# A nanobody against a protein tyrosine phosphatase

The target is a protein tyrosine phosphatase from a bony vertebrate, possibly a single domain of the full protein.

Target sequence: MLQLCKITDALLIGNARSACSDELIGREGVTLCVNVSKQQPFPSARVGTLRVPVYDDPNENLYKYFDRCADAVQDEAGRGGRTVVYCKNGRSRSATVCVAYLMKHRSLSLTDAFQEGGTVVQ

Starting nanobody: QVQLVESGGGLVQPGGSLRLSCAASGFISSEYIMGWYRQAPGKQRELVARFISERYANYADSVKGRFTISGDNAKNTVYLQMNSLKPEDTAVYYCNAIRYDRGEGYTRYDYWGQGTQVTVSS

Structure prediction before any mutation:
Amino acid sequence: MLQLCKITDALLIGNARSACSDELIGREGVTLCVNVSKQQPFPSARVGTLRVPVYDDPNENLYKYFDRCADAVQDEAGRGGRTVVYCKNGRSRSATVCVAYLMKHRSLSLTDAFQEGGTVVQ
Amino acid sequence: QVQLVESGGGLVQPGGSLRLSCAASGFISSEYIMGWYRQAPGKQRELVARFISERYANYADSVKGRFTISGDNAKNTVYLQMNSLKPEDTAVYYCNAIRYDRGEGYTRYDYWGQGTQVTVSS
């Protein structure tokens, strides 16, 4: 089943197959796609695109992308848009970026952000 | 060079209807996403409706069921049909066009019209 899971009113998380469904992207009102992968595609829909080119590897350093991603998500939310953050499987990489956003712009502790970002995905 | 011209504002009684139009001139392409924002005195500008595609639109919760956004690609025009108007809908309504660069680095260009006044009062 294709679906995008809600983290906030303006932030969704999913896998690449769901995020590349133009129908689902349109139905959910997505305006920005944050793609946390080297090779997964973007949808054909007219949305903003931001790639975080990292492997699915626990040793990948996502830290250097956190500010840019978190700020993009917040800017889009401030303009009434909605962002989906995704990687191939919609799990560790995309969840980590969502946690970074929650910590930076929702003032959550690491523990609280990890629970919100990890709980929704799993 | 994108120019946006709004029309259709005016004074209307509560419960009334208005239809706003936004004509884009210059060489607007299918890459632009158009929408309506509004700003009441002393308030921040807020999203009213965004035209994602012929099948999908985003609406602010406060206008869902009362306002309908539509587009006419042949005329490069978007419309906002506003029904069951309330005093709280009083604002300057702005047409907006957004273009994203597709280079995966998240660059967004916003274009704004000059606004059209909508006043809902008895």
């Amino acid at each position: 089943m294709l679906q995008l899971c809600k983290i906030t009113d303006a932030l969704l998380i999913g896998n690449a197959r769901s995020a590349c469904s133009d129908e689902l992207i349109g139905r959910e009102g997505v305006t920005l796609c944050v793609n946390v992968s080297k090779q997964q595609p973007f949808p054909s829909a007219r949305v903003g695109t931001l790639r975080v080119p990292v492997y699915d590897d626990p040793n990948e350093n996502l830290y250097k992308y956190f500010d840019r991603c978190a700020d993009a998500v917040q800017d889009e939310a401030g303009r009434g848009g909605r962002t989906v953050v995704y990687c191939k499987n919609g799990r560790s990489r995309s969840a980590t970026v969502c946690v970074a956003y929650l910590m930076k712009h929702r003032s959550l502790s690491l523990t609280d952000a990890f629970q919100e970002g990890g709980t929704v995905v799993q | 060079q994108v120019q946006l011209v709004e029309s259709g504002g005016g004074l209307v009684q509560p419960g009334g209807s208005l239809r706003l139009s936004c004509a884009a001139s210059g060489f607007i392409s299918s890459e632009y996403i158009m929408g309506w924002y509004r700003q009441a005195p002393g308030k921040q500008r807020e999203l009213v409706a965004r035209f994602i595609s012929e099948r999908y639109a985003n609406y602010a919760d406060s206008v869902k069921g009362r306002f309908t956004i539509s587009g006419d690609n042949a005329k490069n025009t978007v419309y906002l049909q506003m029904n069951s108007l309330k005093p709280e809908d009083t604002a300057v309504y702005y047409c907006n066009a957004i273009r994203y660069d597709r280079g995966e680095g998240y660059t967004r260009y916003d274009y704004w019209g000059q606004g059209t006044q909508v006043t809902v009062s008895s």

The site spans a helix bearing target A72, D75, E76 and R79, a strand from G48 to R51, and the surface around G26, T31 and R46. Numbering runs sequentially along each chain, without an antibody scheme. All structures and binding effects here are computed, and none is measured. Each round tests replacements in the nanobody against the best design so far.

## Contacts with target R46, T31 and E76

Round 1 models Y32D, which appears to impair binding severely. Binder Y32, in CDR1, hydrogen-bonds to target R46 through its backbone, and the variant has no reliable pose. Aspartate has the same backbone atoms, so the aromatic ring may matter indirectly, perhaps by supporting the loop.

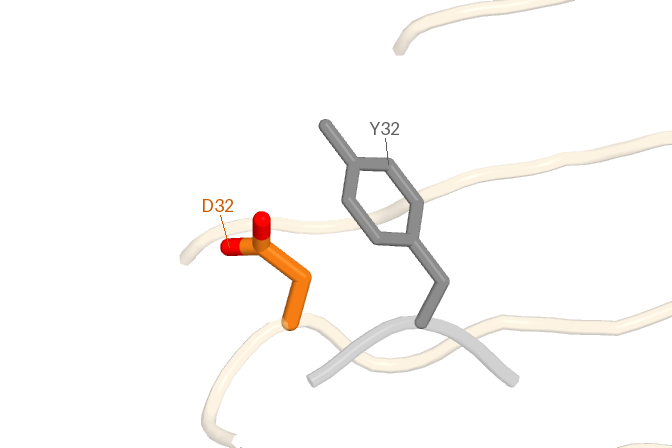
Y32D, with no target residue near enough to draw; close-ups show old side chains in gray, new ones in orange and target residues in blue. Each close-up shows one of several predicted models, with close polar atoms joined by dashes; the text goes by what most predictions agree on, which may be fewer bonds.

Round 2 compares R50W+Y106W with the starting design, and the latter is by far the better predicted binder. Binder R50, in CDR2, forms a salt bridge with target E76, while Y106, in CDR3, rests on target L32, L50 and A72 and hydrogen-bonds to E76. The tryptophans may be too bulky, but the pose is uncertain and their effects cannot be separated.

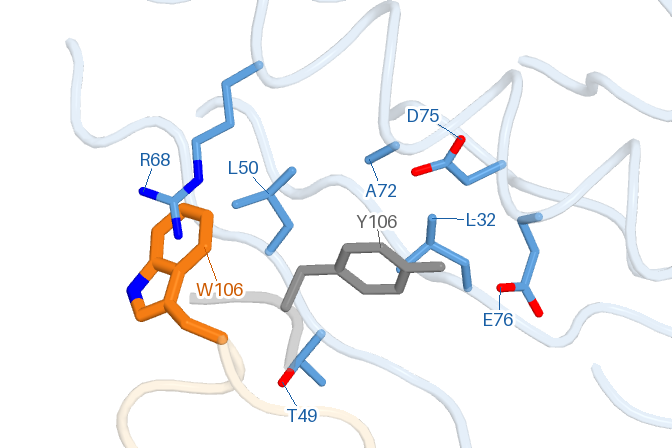
Y106W, overlaid on the earlier pose, among target L32, L50, A72 and E76.

With I52R in round 3, predicted binding falls. Binder I52, in CDR2, lies against target T31. The variant does not dock convincingly, though a positive charge near target R46 is a plausible liability.

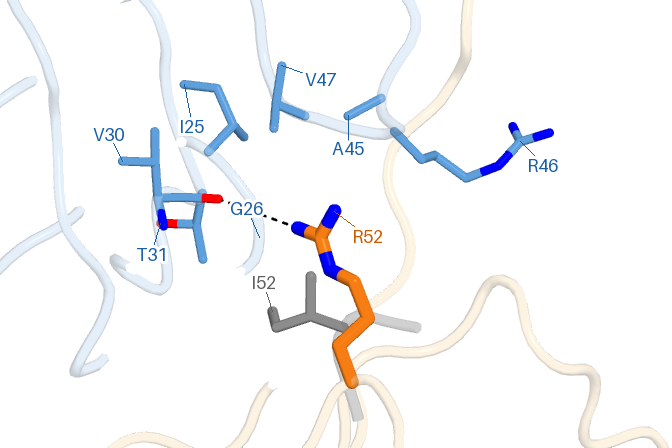
I52R near target G26, T31 and R46.

## CDR3 along the target helix

In round 4, the computed effect of Y32S+D110Q is much weaker engagement. The replacements remove the CDR1 ring and the charge that pairs binder D110 with target R79. No dependable pose emerges, and either could be responsible.

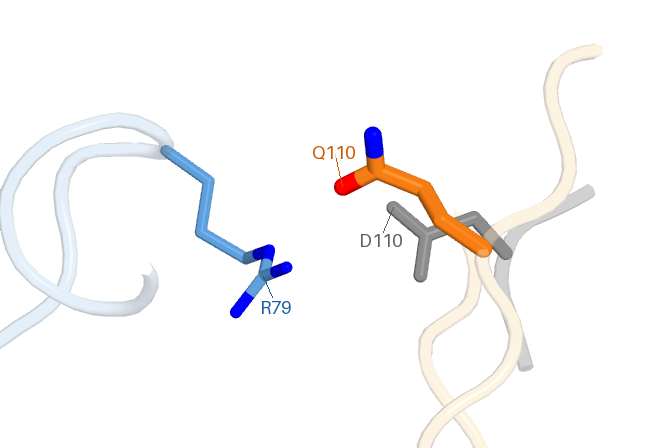
D110Q beside target R79.

For round 5, our model suggests that D110N strongly hinders recognition. Asparagine is nearly the shape of aspartate but neutral, which points to the lost salt bridge with target R79, although the variant's placement is unresolved.

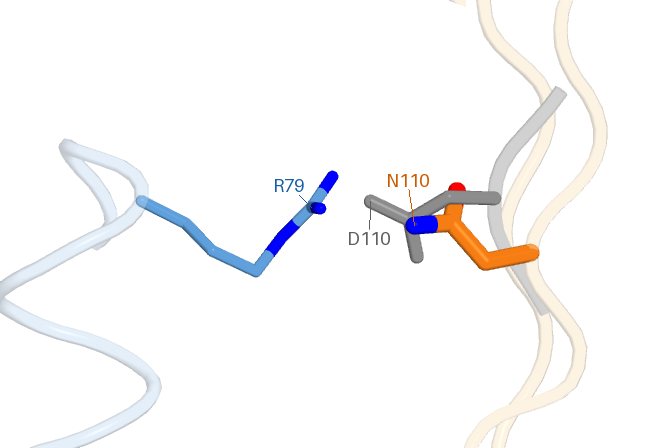
D110N beside target R79.

Predicted affinity for Y106Q, in round 6, goes down sharply, again without a trustworthy pose. Glutamine can hydrogen-bond but probably cannot cover target L32, L50 and A72 as the tyrosine ring does.

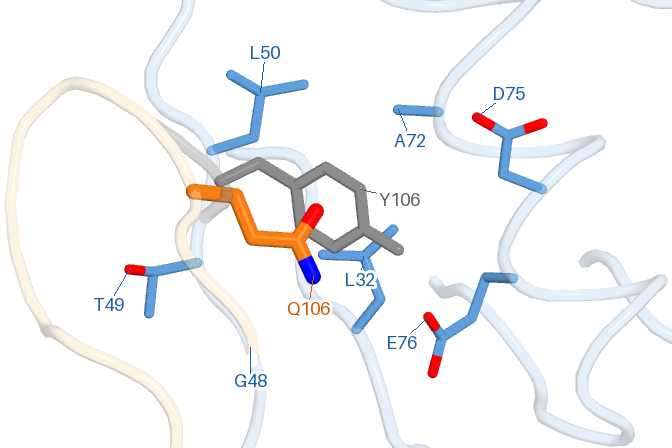
Y106Q among target L32, L50, A72 and E76.

Round 7 models D110A, which appears to impair binding and leaves the pose in doubt. Like asparagine, alanine cannot pair with the charge of target R79, though why it costs less is unclear. The starting design still stands.

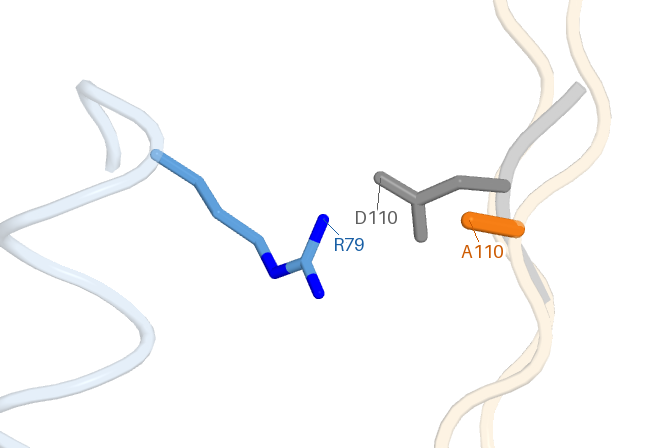
D110A beside target R79.

Round 8 compares R108Y with the starting design, and the variant is predicted to bind far better. Binder R108 forms a salt bridge with target E76 but sits close to the like charge of R79. Tyrosine still lies against R79 and hydrogen-bonds to it and to D75, so relief of repulsion is a likely benefit. The binder's D110 loses its salt bridge, evidently dispensable in this setting. R108Y is carried forward.

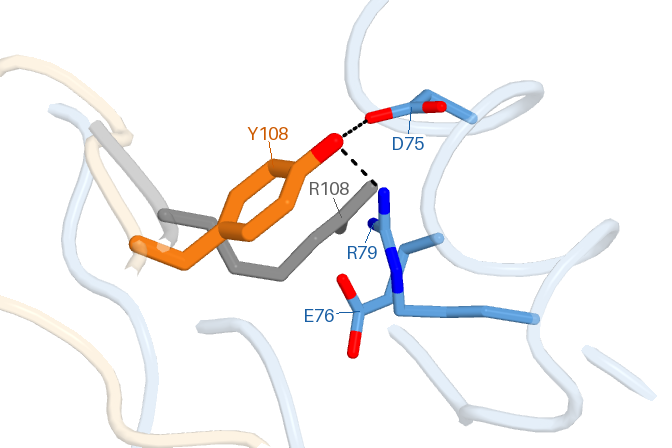
R108Y with target D75, E76 and R79.

## CDR2 and the target strand

With I52L+E104D in round 9, predicted binding rises. Binder L52 rests on target G29 instead of T31, and its backbone hydrogen-bonds to R46. In CDR3, the shorter D104 keeps the salt bridge and backbone pairing with target R51 but loses F42 and T49, while binder D101 and G103 pick up backbone bonds to T49. Neither replacement can be credited alone, and both join the best design so far.

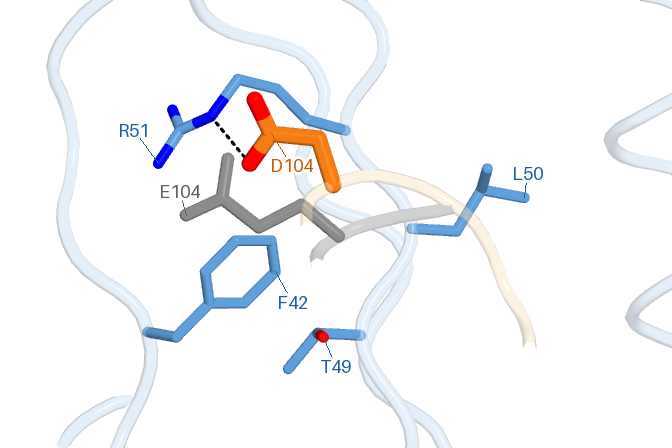
E104D with target F42, T49 and R51.

In round 10, the computed effect of L52Y is reduced engagement. Tyrosine still touches target G29, but the backbone bond to R46 disappears. Together with I52R, this suggests that the position suits a compact aliphatic side chain.

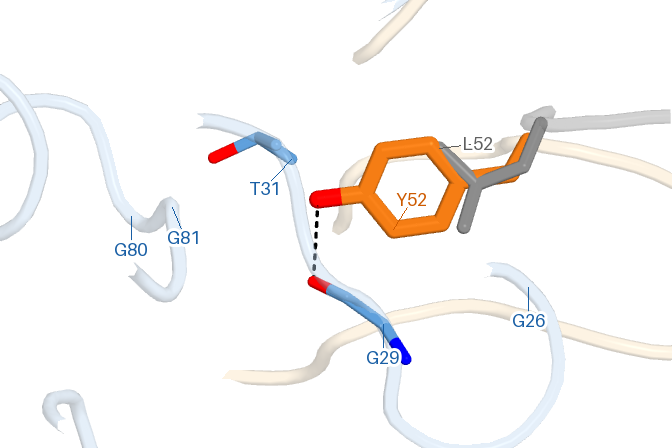
L52Y near target G26, G29 and T31.

For round 11, our model suggests that R102I+G103L greatly hinders recognition. Binder R102 hydrogen-bonds to the backbone of target P43 and A45, which an isoleucine side chain cannot do. Leucine may also restrict the turn where G103 bonds to target T49. With no reliable pose, both explanations are tentative.

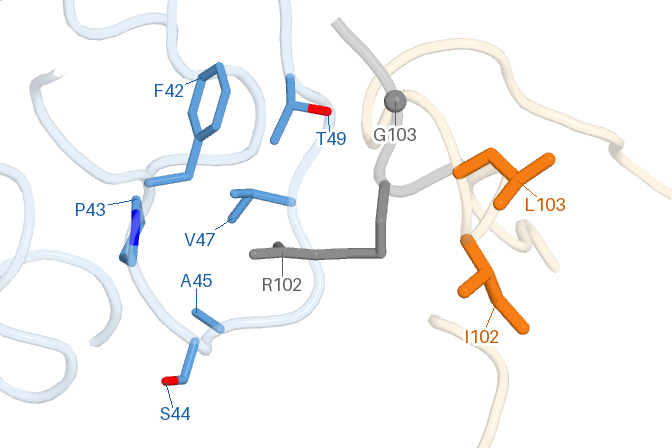
R102I+G103L, overlaid on the earlier pose, near target P43, A45 and T49.

Predicted affinity for I33Q+D104W, in round 12, goes down. In CDR1, Q33 keeps the contact with target R46 and adds a hydrogen bond to its backbone. Binder W104 retains backbone pairing with target R51 and reaches P53, but gives up the salt bridge, while Y106 loses its backbone bond to T49. These losses along the strand may outweigh the gains.

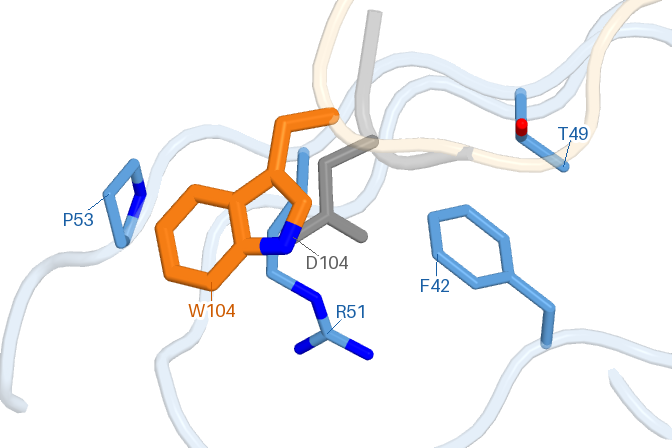
D104W with target F42, R51 and P53.

## CDR1 beside target R46

Round 13 models Y32W+I98N, which appears to impair binding severely. Binder W32 preserves the backbone bond to target R46, and CDR3 position 98 goes from grazing target R79 to no lasting contact. Binder N58 lets go of target G29, but other contacts form, so the contacts do not explain so large a drop.

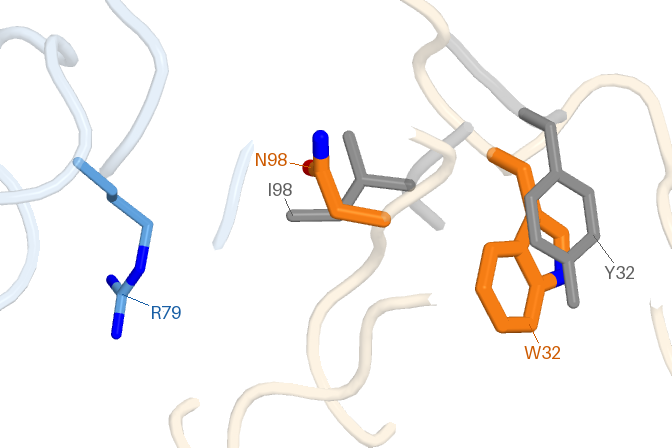
Y32W+I98N, with target R79.

Round 14 compares Y32D+R55K with the best design so far, and the variant is predicted to bind far worse. In CDR2, K55 makes a salt bridge with target E23, which R55 only brushes. However, D32 loses the bond to target R46, and binder D101 loses its bond to T49. Since Y32D alone is damaging in round 1, it is the likelier cause.

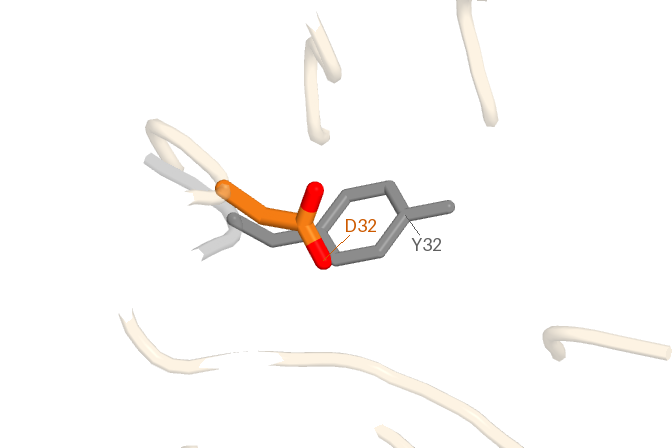
Y32D, with no target residue within drawing range.

## Around target E76

With Y106F in round 15, predicted binding falls steeply. Only a hydroxyl is removed, yet the hydrogen bond to target E76, the backbone pairing with T49 and the packing on L32 and L50 all go. The ring now lies on target R68 and A72, and binder L52, Y100 and D101 lose contacts too. The hydroxyl seems to hold the ring, and with it the loop, in position.

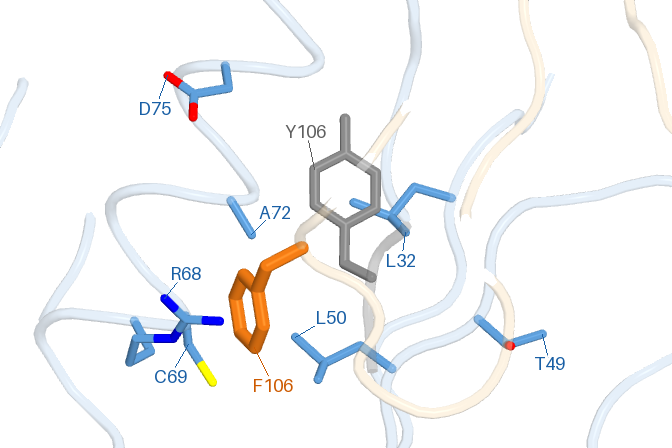
Y106F among target L32, L50, R68 and A72.

In round 16, the computed effect of R50Q+D104E is improved engagement. Binder Q50 only skims target T31, giving up the salt bridge with E76 and a bond to the backbone of R79, but also removing a positive charge near R79. The restored E104 reaches target F42 and T49 again while keeping R51, and binder G105 pairs with the T49 backbone. Less repulsion and a closer fit to the strand may both contribute. Both replacements are kept.

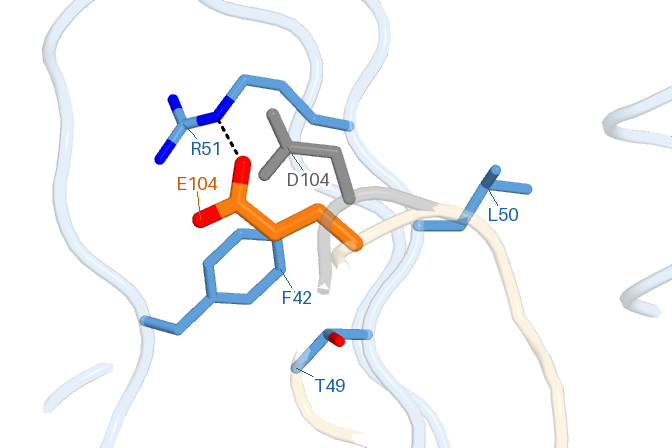
D104E with target F42, T49 and R51.

For round 17, our model suggests that Y106R+Y108Q strongly hinders recognition. Binder R106 keeps only the packing on target A72, loses the bonds to T49, D75 and E76, and brings a positive charge near R79. Binder Q108 hydrogen-bonds to R79 but no longer lies against it or bonds to D75. The effects are not separable, though the result fits every other replacement of Y106.

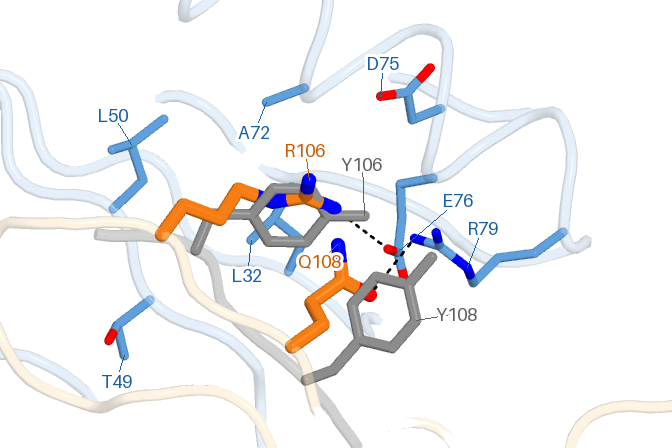
Y106R+Y108Q near target A72, D75, E76 and R79.

## What the target wants

The best design overall comes from round 16 and carries R50Q+I52L+R108Y, with position 104 back at glutamate. It is predicted to bind far better than the starting nanobody, with a confidently modeled interface.

Final nanobody: QVQLVESGGGLVQPGGSLRLSCAASGFISSEYIMGWYRQAPGKQRELVAQFLSERYANYADSVKGRFTISGDNAKNTVYLQMNSLKPEDTAVYYCNAIRYDRGEGYTYYDYWGQGTQVTVSS

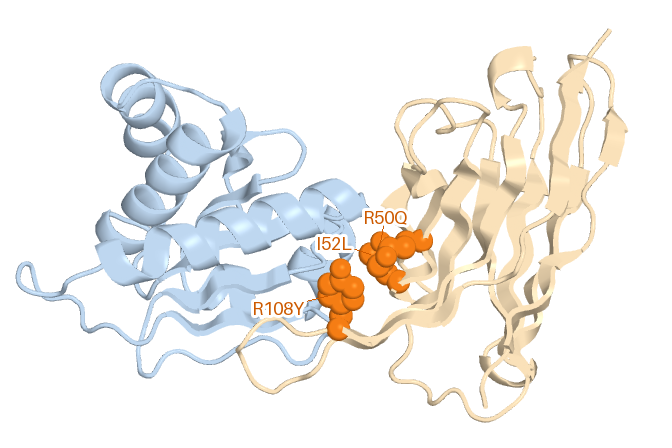
The final complex, with the target in pale blue, the binder in pale orange and side chains that differ from the start as orange spheres.

The predictions favor a CDR3 that pairs with the target strand at T49 and R51 and sets tyrosines against the helix. Binder Y106 appears to need both its ring, for target L32, L50 and A72, and its hydroxyl, for D75 and E76. Binder Y108 suits target D75 and R79, and Y100 also bonds to E76. Position 104 favors an acid facing target R51, next to a turn that keeps R102 and G103.

Outside CDR3, the predictions favor tyrosine at binder position 32 and a compact aliphatic residue at 52, both bonding to target R46 through their backbones, and they accept neutral glutamine at 50. They argue against bulky residues at 52, any tested substitute for Y106, and neutralizing D110 while R108 is present. Positive charge near target R79 also seems best avoided, even when it offers a salt bridge with E76.